Side-chain edits in a minibinder against a Flavobacterium DUF3805 protein

The target is a DUF3805 domain-containing protein from Flavobacterium.

Target sequence: MSCNSQPKNNLFTSEFGYSIILPEKWAEYEDEENVNAFFDTENWTGNLRITVIELDRNIDDNYIEKEYKSLKNAEKIITQNGYIGFKYLEKSQDGLMYYWQLFYKNKLFVCSFLLNPENNTKLKETELEKVGKIINSLKAFNKTSP

Starting sequence of the 74-residue binder: MSKRERIERRQRNGGRLLKAFKKLVKELAEEDPDITADAAVEAFYETLSDDDKQYYHEPDAALLLIAARFLLSQ

In silico complex, binder last:
């Protein structure tokens, strides 16, 4: 059985200096600046948004620990590409907002997914698993000047 | 407007607000190097037009706070 031997990955490369692997039937809306949004075209369950914020210098490890301590109920994570960060949940007026912050060199990736409260529980869980895989695939790169 | 379209409109507005916010944070930090992230977000909110305030909500505030803490950490 070789259903995983030929991955049909939808690589998305952002003009903001990162790439992700989108599941089949997920699509992108480009937000106005520094933000891309992604969603499941078969069953809209919410939008995954990824915002890139850059410093002039590499991120201080002391900042990362300070930010972690400021977040209630955050879980430390490391993505498959070695980026450290956190994931956590906050209540929003439109439902539950799932957050990831990933740190790499001078870049912060703020990822959010607003879970539509009208979705059934199984669809929510399946879509959150897909979002987790997308976040795990994030790879940063420097934009090259032409 | 559907619920999805309303959410997407809010998210697009958040991206626009972030650009303006990043500019303001830089200016505020030049004037007051000890400014806090909360103060920066509050100052930004007060600059918004009534129309922009209508579309401003908790997710935008949360993103701006994260951005402020990050940008001010320099």
């Amino acid at each position: 059985m070789s259903c995983n031997s030929q991955p049909k990955n939808n690589l998305f490369t952002s003009e903001f200096g990162y790439s992700i692997i989108l599941p089949e039937k997920w699509a992108e809306y480009e937000d106005e600046e520094n933000v891309n949004a992604f969603f499941d075209t078969e069953n809209w369950t919410g939008n995954l948004r990824i915002t890139v914020i850059e410093l002039d210098r590499n991120i201080d490890d002391n900042y990362i620990e300070k930010e972690y301590k400021s977040l209630k109920n955050a879980e430390k994570i490391i993505t498959q590409n070695g980026y450290i960060g956190f994931k956590y949940l906050e209540k929003s007026q439109d439902g539950l907002m799932y957050y990831w912050q990933l740190f790499y060199k001078n870049k912060l990736f703020v990822c959010s997914f607003l879970l539509n409260p009208e979705n059934n529980t199984k669809l929510k869980e399946t879509e959150l698993e897909k979002v987790g895989k997308i976040i795990n695939s994030l790879k940063a790169f420097n934009k090259t000047s032409p | 407007m559907s619920k999805r379209e309303r959410i997407e409109r809010r998210q697009r507005n958040g991206g626009r607000l972030l650009k303006a916010f990043k500019k303001l944070v830089k200016e505020l930090a030049e004037e007051d190097p000890d400014i806090t992230a909360d103060a920066a977000v509050e100052a930004f909110y007060e600059t918004l037009s009534d129309d922009d305030k209508q579309y401003y909500h908790e997710p935008d505030a949360a993103l701006l706070l994260i951005a402020a803490r990050f940008l001010l950490s320099q």

All structures and binding effects described here are computed, and none has been measured.

In round 1, once F70→W is introduced in helix 4, the starting design becomes a weaker binder in the prediction. F70 lies among target I53, E54, L55, I59, Y63 and L108. Tryptophan keeps most of these partners and reaches target F103, but gives up I53 and E54, and binder L71 also leaves I53. The larger ring probably fits this mostly hydrophobic site less well. The starting design remains the template, the best design so far, on which each new edit is made.

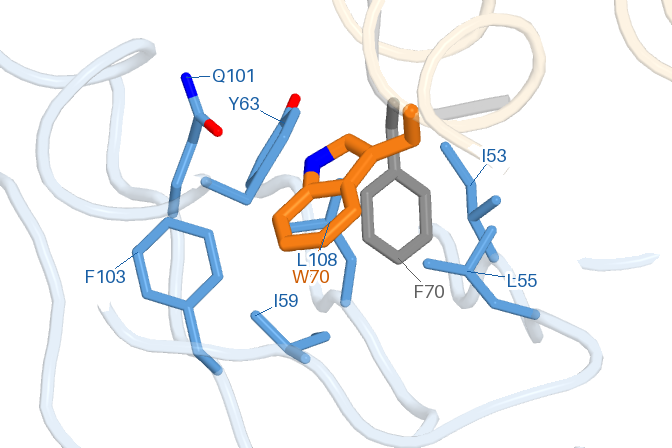
F70→W among target I53, L55, I59, Y63, F103 and L108, with the old side chain gray, the new one orange and target residues blue. Dashes in these pictures mark polar contacts in a single prediction; the text counts only contacts that most of the models share.

In round 2, compared with the template, the binder carrying R69→F and Q74→Y shows a large loss of predicted affinity. R69, in helix 4, forms a salt bridge with target E67, while the terminal Q74 rests against target L55 and makes a backbone hydrogen bond with R57. The variant cannot be placed reliably on the target, so its contacts are unknown and neither edit can be singled out.

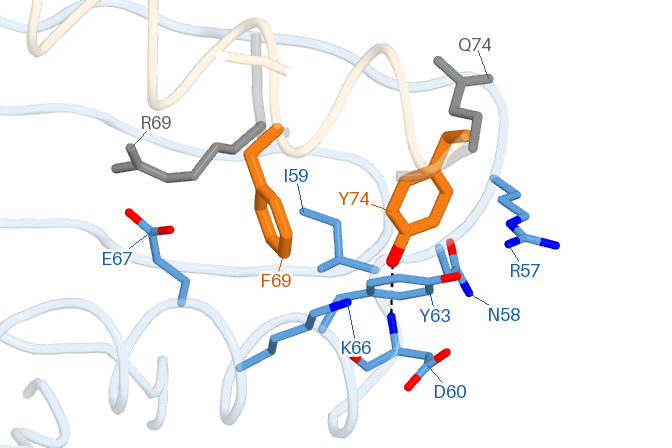
R69→F and Q74→Y near target R57, I59, Y63 and E67.

In round 3, the variant with E8→M and A67→M, modelled with the target, appears to be a much weaker binder. In the template, E8 of helix 1 lies against target Y29, and A67 of helix 4 just grazes target I53. No dependable binding arrangement emerges, and either methionine, or both, could be responsible.

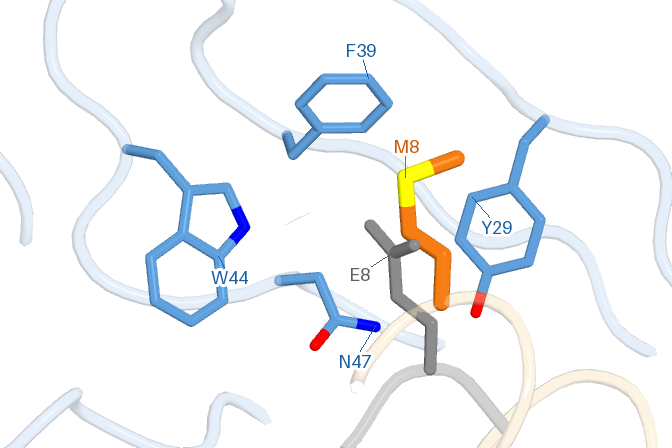
E8→M near target Y29, F39, W44 and N47.

In round 4, with R16→L in helix 1, the binder is predicted to be neither tighter nor weaker. The arginine has no stable partner on the target, and leucine only brushes target E33. Binder K3 stops resting against target E118, at no apparent cost. Position 16 seems peripheral, and the edit is not kept.

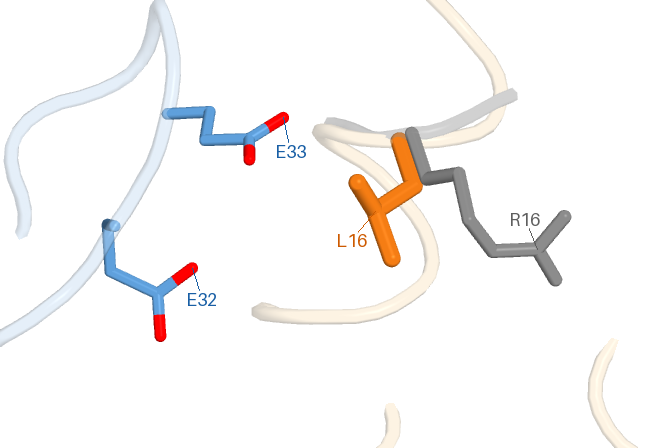
R16→L beside target E32 and E33.

In round 5, relative to the template, the binder carrying A62→F in helix 4 shows essentially no change in computed affinity. Alanine scarcely reaches target E90 and Y99, whereas phenylalanine lies against both. There seems to be room here for a large side chain, but filling it with a nonpolar ring brings no net benefit, and the template stands.

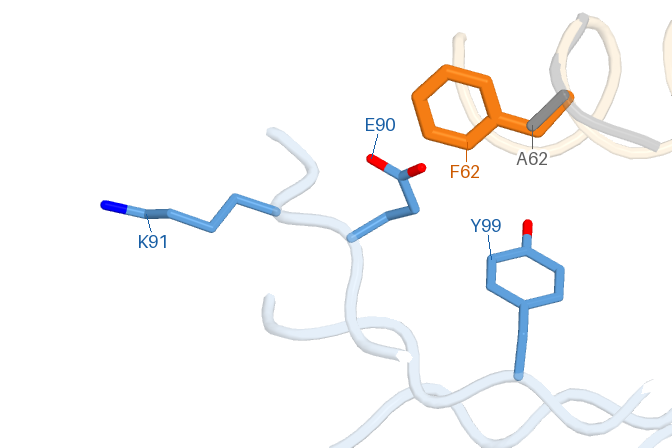
A62→F beside target E90, K91 and Y99.

In round 6, the modelled E58→Y variant is seemingly no different as a binder. E58, in helix 4, hydrogen-bonds to the backbone of target Q93, which tyrosine only skims. Binder F70 also loses its backbone hydrogen bond with target Y63. Neither bond appears essential, and the template is unchanged.

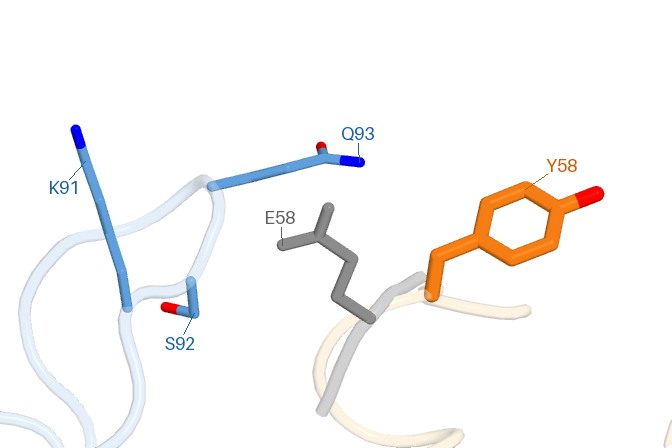
E58→Y beside target K91, S92 and Q93.

In round 7, once L18→N and F70→W are introduced, the binder is expected to be far weaker. L18, in helix 1, covers T51 on a target strand, and the variant finds no convincing position on the target. Because F70→W alone is less damaging, placing a polar amide at position 18 probably adds to the harm, although that edit is not tried separately.

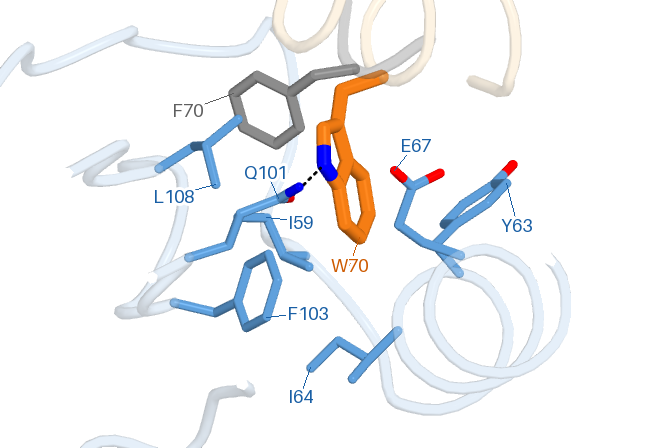
F70→W near target I59, Y63, F103 and L108.

In round 8, against the template, the binder carrying R69→Y shows a steep fall in predicted affinity, and its placement is unresolved. Tyrosine cannot replace the salt bridge to target E67. Together with round 2, this suggests that the acidic spot on the target helix needs a positive partner, or poorly tolerates an aromatic ring.

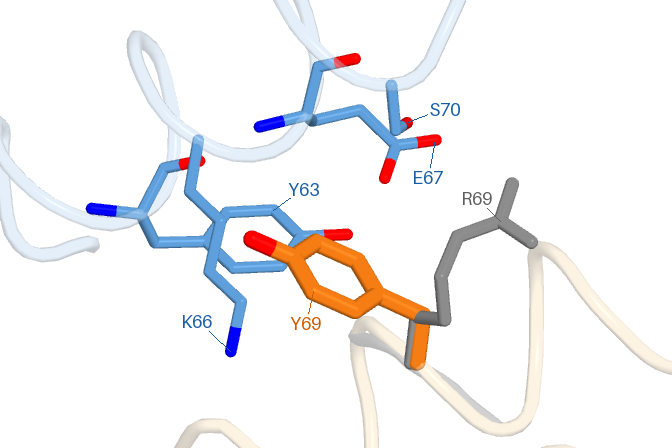
R69→Y, laid onto the earlier design's pose, near target Y63, K66, E67 and S70.

In round 9, the I66→E variant appears in the model to be a much weaker binder. I66, in helix 4, rests on V110 of a target strand, and no reliable complex is obtained with glutamate. Burying a negative charge against this nonpolar surface, close to target E67 and E90, is a likely source of the penalty.

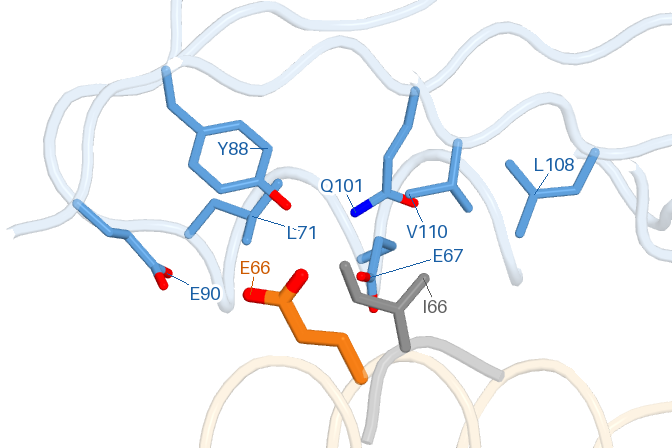
I66→E, laid onto the earlier design's pose, near target E67, E90, Q101, L108 and V110.

In round 10, when E58→I and L63→V are made in helix 4, the binder becomes weaker by prediction. Isoleucine loses the hydrogen bond to target Q93 and finds no lasting partner. Valine keeps the leucine's contact with target V110 and adds T51, while binder K3 and E8 separate from target E118 and Y29. Round 6 suggests that the Q93 bond is dispensable, but both new residues are β-branched and less suited to a helix, so the cause remains open.

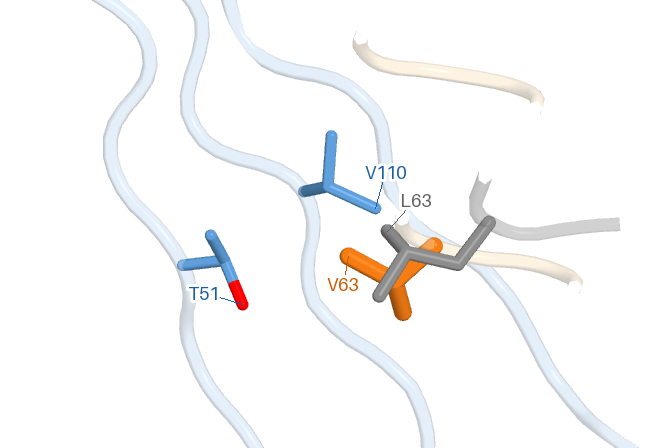
L63→V beside target T51 and V110.

In round 11, compared with the template, the binder carrying Q11→N in helix 1 shows a large gain in predicted affinity. Glutamine lies against target R49 and makes a backbone hydrogen bond with it. Asparagine, one methylene shorter, stays against R49, also contacts target A37 and hydrogen-bonds to target N47. Elsewhere, binder I7 meets target N47, binder G15 makes a backbone hydrogen bond with target N34, and binder D60 forms a salt bridge with target R49. The shorter amide probably lets the helix settle more snugly on the target strands. This variant becomes the template.

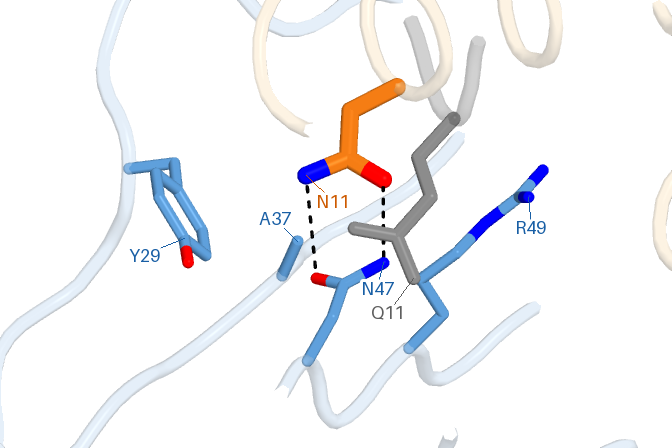
Q11→N among target Y29, A37, N47 and R49.

In round 12, the variant with A29→R and L71→G is modelled as a far weaker binder. Position 29, in helix 1, makes no sustained target contact with either residue. Glycine removes the helix 4 leucine that covers target I53, and the binder shifts, drawing its F70 away from I53 and its G15 and K19 away from target N34. The missing leucine is the more plausible cause, though the edits are not separated.

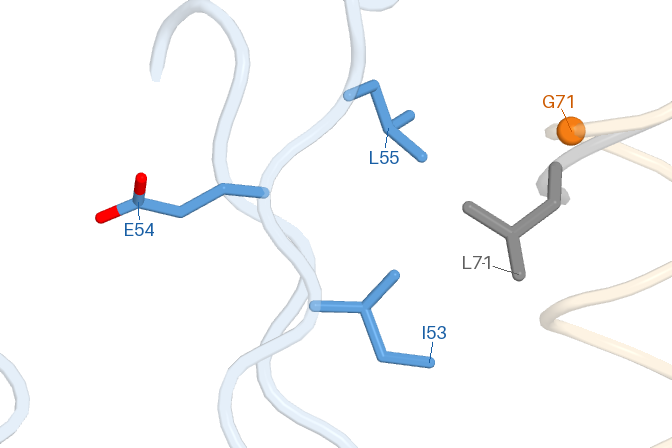
L71→G beside target I53, E54 and L55.

In round 13, once K19→E is introduced in helix 1, the binder is predicted to be weaker. Lysine lies against target N34, which glutamate hardly reaches, and a new contact between binder A62 and target Y99 does not compensate. N34 belongs to a loop containing the acidic D31, E32 and E33, so the reversed charge may be repelled.

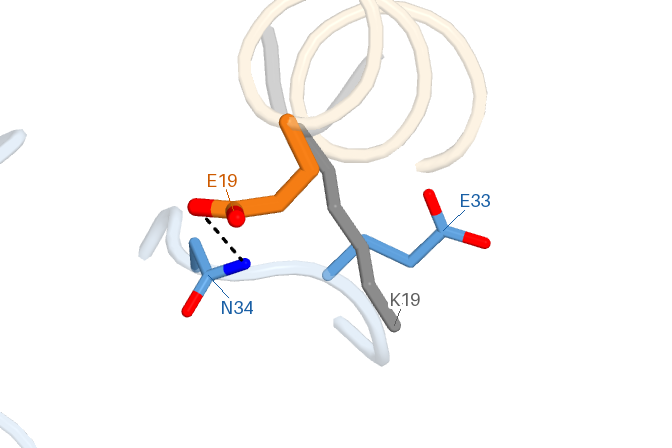
K19→E beside target E33 and N34.

In round 14, relative to the template, the binder carrying K26→P and I66→S shows a loss of computed affinity. Position 26 has no regular target contact before or after, but proline may distort helix 1. Serine trades the isoleucine's contact with target V110 for a hydrogen bond to target Q101. Binder E58 gains a hydrogen bond to target S92, while binder G15 loses its bond with target N34. Either edit could account for the decline.

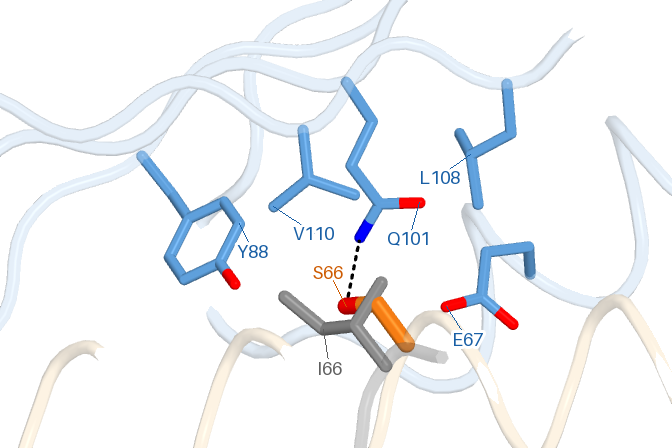
I66→S near target E67, Y88, Q101, L108 and V110.

In round 15, the N11→E variant, modelled in the complex, is seemingly a weaker binder. Glutamate forms a salt bridge with target R49 but abandons A37 and the hydrogen bond to N47. Binder I7 and G15 also lose the contacts they gained in round 11. Glutamate is as long as the original glutamine, which suggests that a short side chain matters more here than a complementary charge.

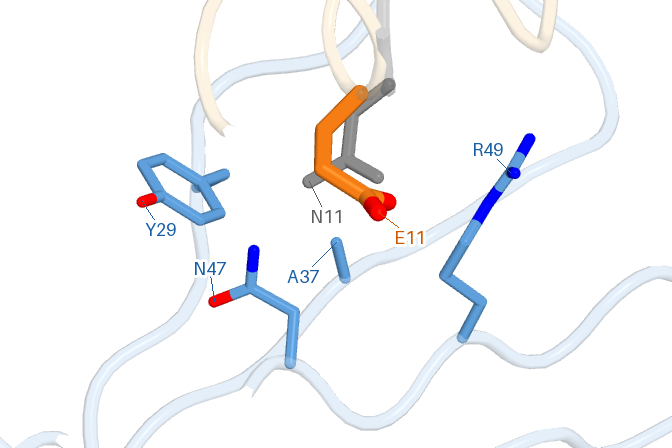
N11→E among target Y29, A37, N47 and R49.

In round 16, with G15→T and A62→K introduced, the binder is predicted to become tighter. Threonine gives up the glycine's backbone hydrogen bond with target N34 and only lightly meets N34, V35 and R49. Where alanine just grazes target Y99, lysine extends along Y88, E90 and Y99 and forms a salt bridge with E90. Binder K22 gains a hydrogen bond to the backbone of target V52, and binder A67 and F70 meet target I53 and K107, respectively, while binder N11 leaves target R49 and binder K19 leaves target N34. Lysine offers both a nonpolar stem for the tyrosines and the charge that phenylalanine lacks in round 5, but replacing glycine may also steady helix 1. Both edits pass into the template.

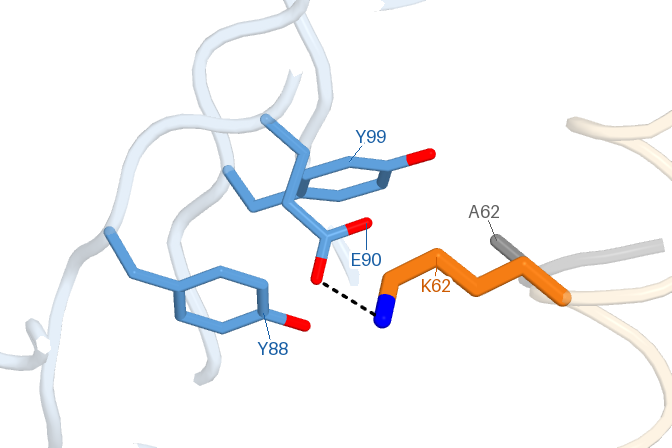
A62→K beside target Y88, E90 and Y99.

In round 17, compared with the new template, the binder carrying T15→A shows no appreciable change in predicted affinity. Alanine sits against target V35 in place of the threonine's glancing contacts, and binder R12 loses its salt bridge with target D31. Threonine itself thus seems unnecessary for the preceding gain, which could come from K62, from removing glycine, or from both. T15 is retained.

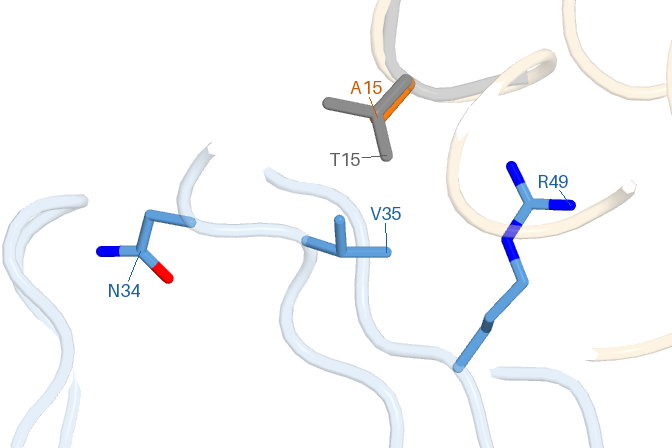
T15→A beside target N34, V35 and R49.

In round 18, the variant with L24→R and I66→S appears, as modelled, to be a much weaker binder, with no trustworthy placement on the target. L24, in helix 1, makes no consistent target contact, although it may support the binder's own fold. I66 now lies against both target Q101 and V110. This round alone cannot divide the loss between the edits.

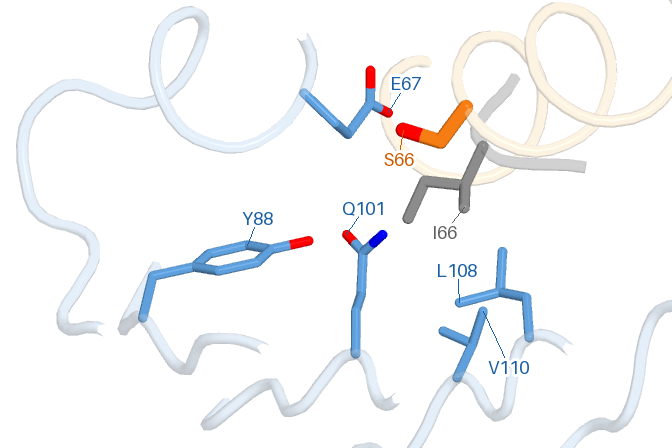
I66→S, laid onto the earlier design's pose, near target E67, Y88, Q101, L108 and V110.

In round 19, once I66→S is introduced alone, the binder is predicted to be far weaker. Serine hydrogen-bonds to target E67 and Q101, makes a backbone hydrogen bond with Y63 and touches L108, but leaves V110. The binder moves, and its I7, E8 and N11 lose target N47, Y29 and A37, respectively. New hydrogen bonds apparently cannot replace the isoleucine's hydrophobic bulk, in keeping with the glutamate result. The contacts do not explain why the serine variant of round 14, made on an earlier template, suffers less.

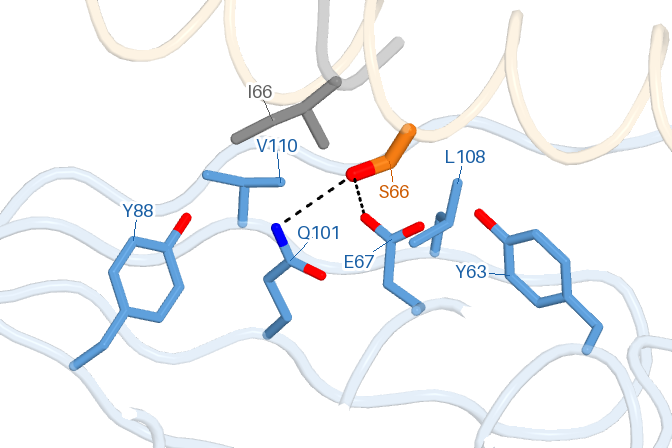
I66→S near target Y63, E67, Y88, Q101, L108 and V110.

The best design overall is the template from round 16, carrying Q11→N, G15→T and A62→K. Its interface is modelled with confidence, and its predicted binding is far stronger than that of the starting design.

Final sequence: MSKRERIERRNRNGTRLLKAFKKLVKELAEEDPDITADAAVEAFYETLSDDDKQYYHEPDAKLLLIAARFLLSQ

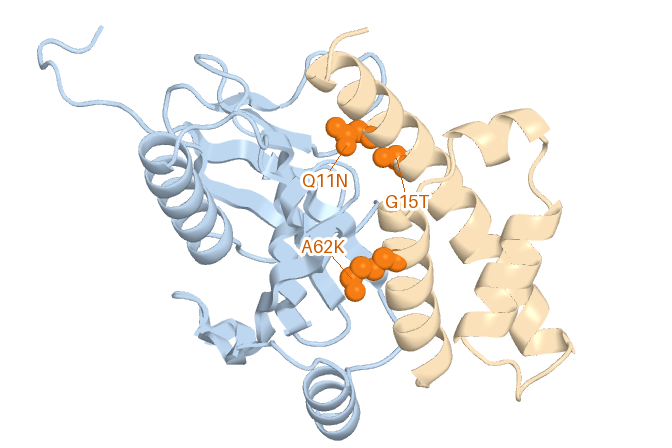
The final complex, with the target pale blue, the binder pale orange and the side chains that differ from the start as orange spheres.

The predictions favor a binder that covers the target's strands with helices 1 and 4. Helix 4 does best with isoleucine at 66 against target V110, phenylalanine at 70 in the site around target I53, L55, I59 and Y63, and arginine at 69 paired with target E67. Lysine at 62 against target E90, leucine at 71 against target I53 and leucine at 18 against target T51 are also favored, on the less certain evidence of paired edits.

On helix 1, the clearest predicted preference is for a short, neutral amide at 11 that hydrogen-bonds to target N47. Position 15 accepts threonine or alanine, and lysine is preferred to glutamate at 19. Binder R4 and I7 against target W44, and R6 and R10 paired with target D94, complete this end of the modelled interface but are untested. Positions 16 and 58 each tolerate a quite different side chain. The predictions disfavor polar or acidic residues at 66, aromatic rings at 69, a larger ring at 70 and longer side chains at 11, and they suggest that an added hydrogen bond or salt bridge is a poor exchange for a close fit.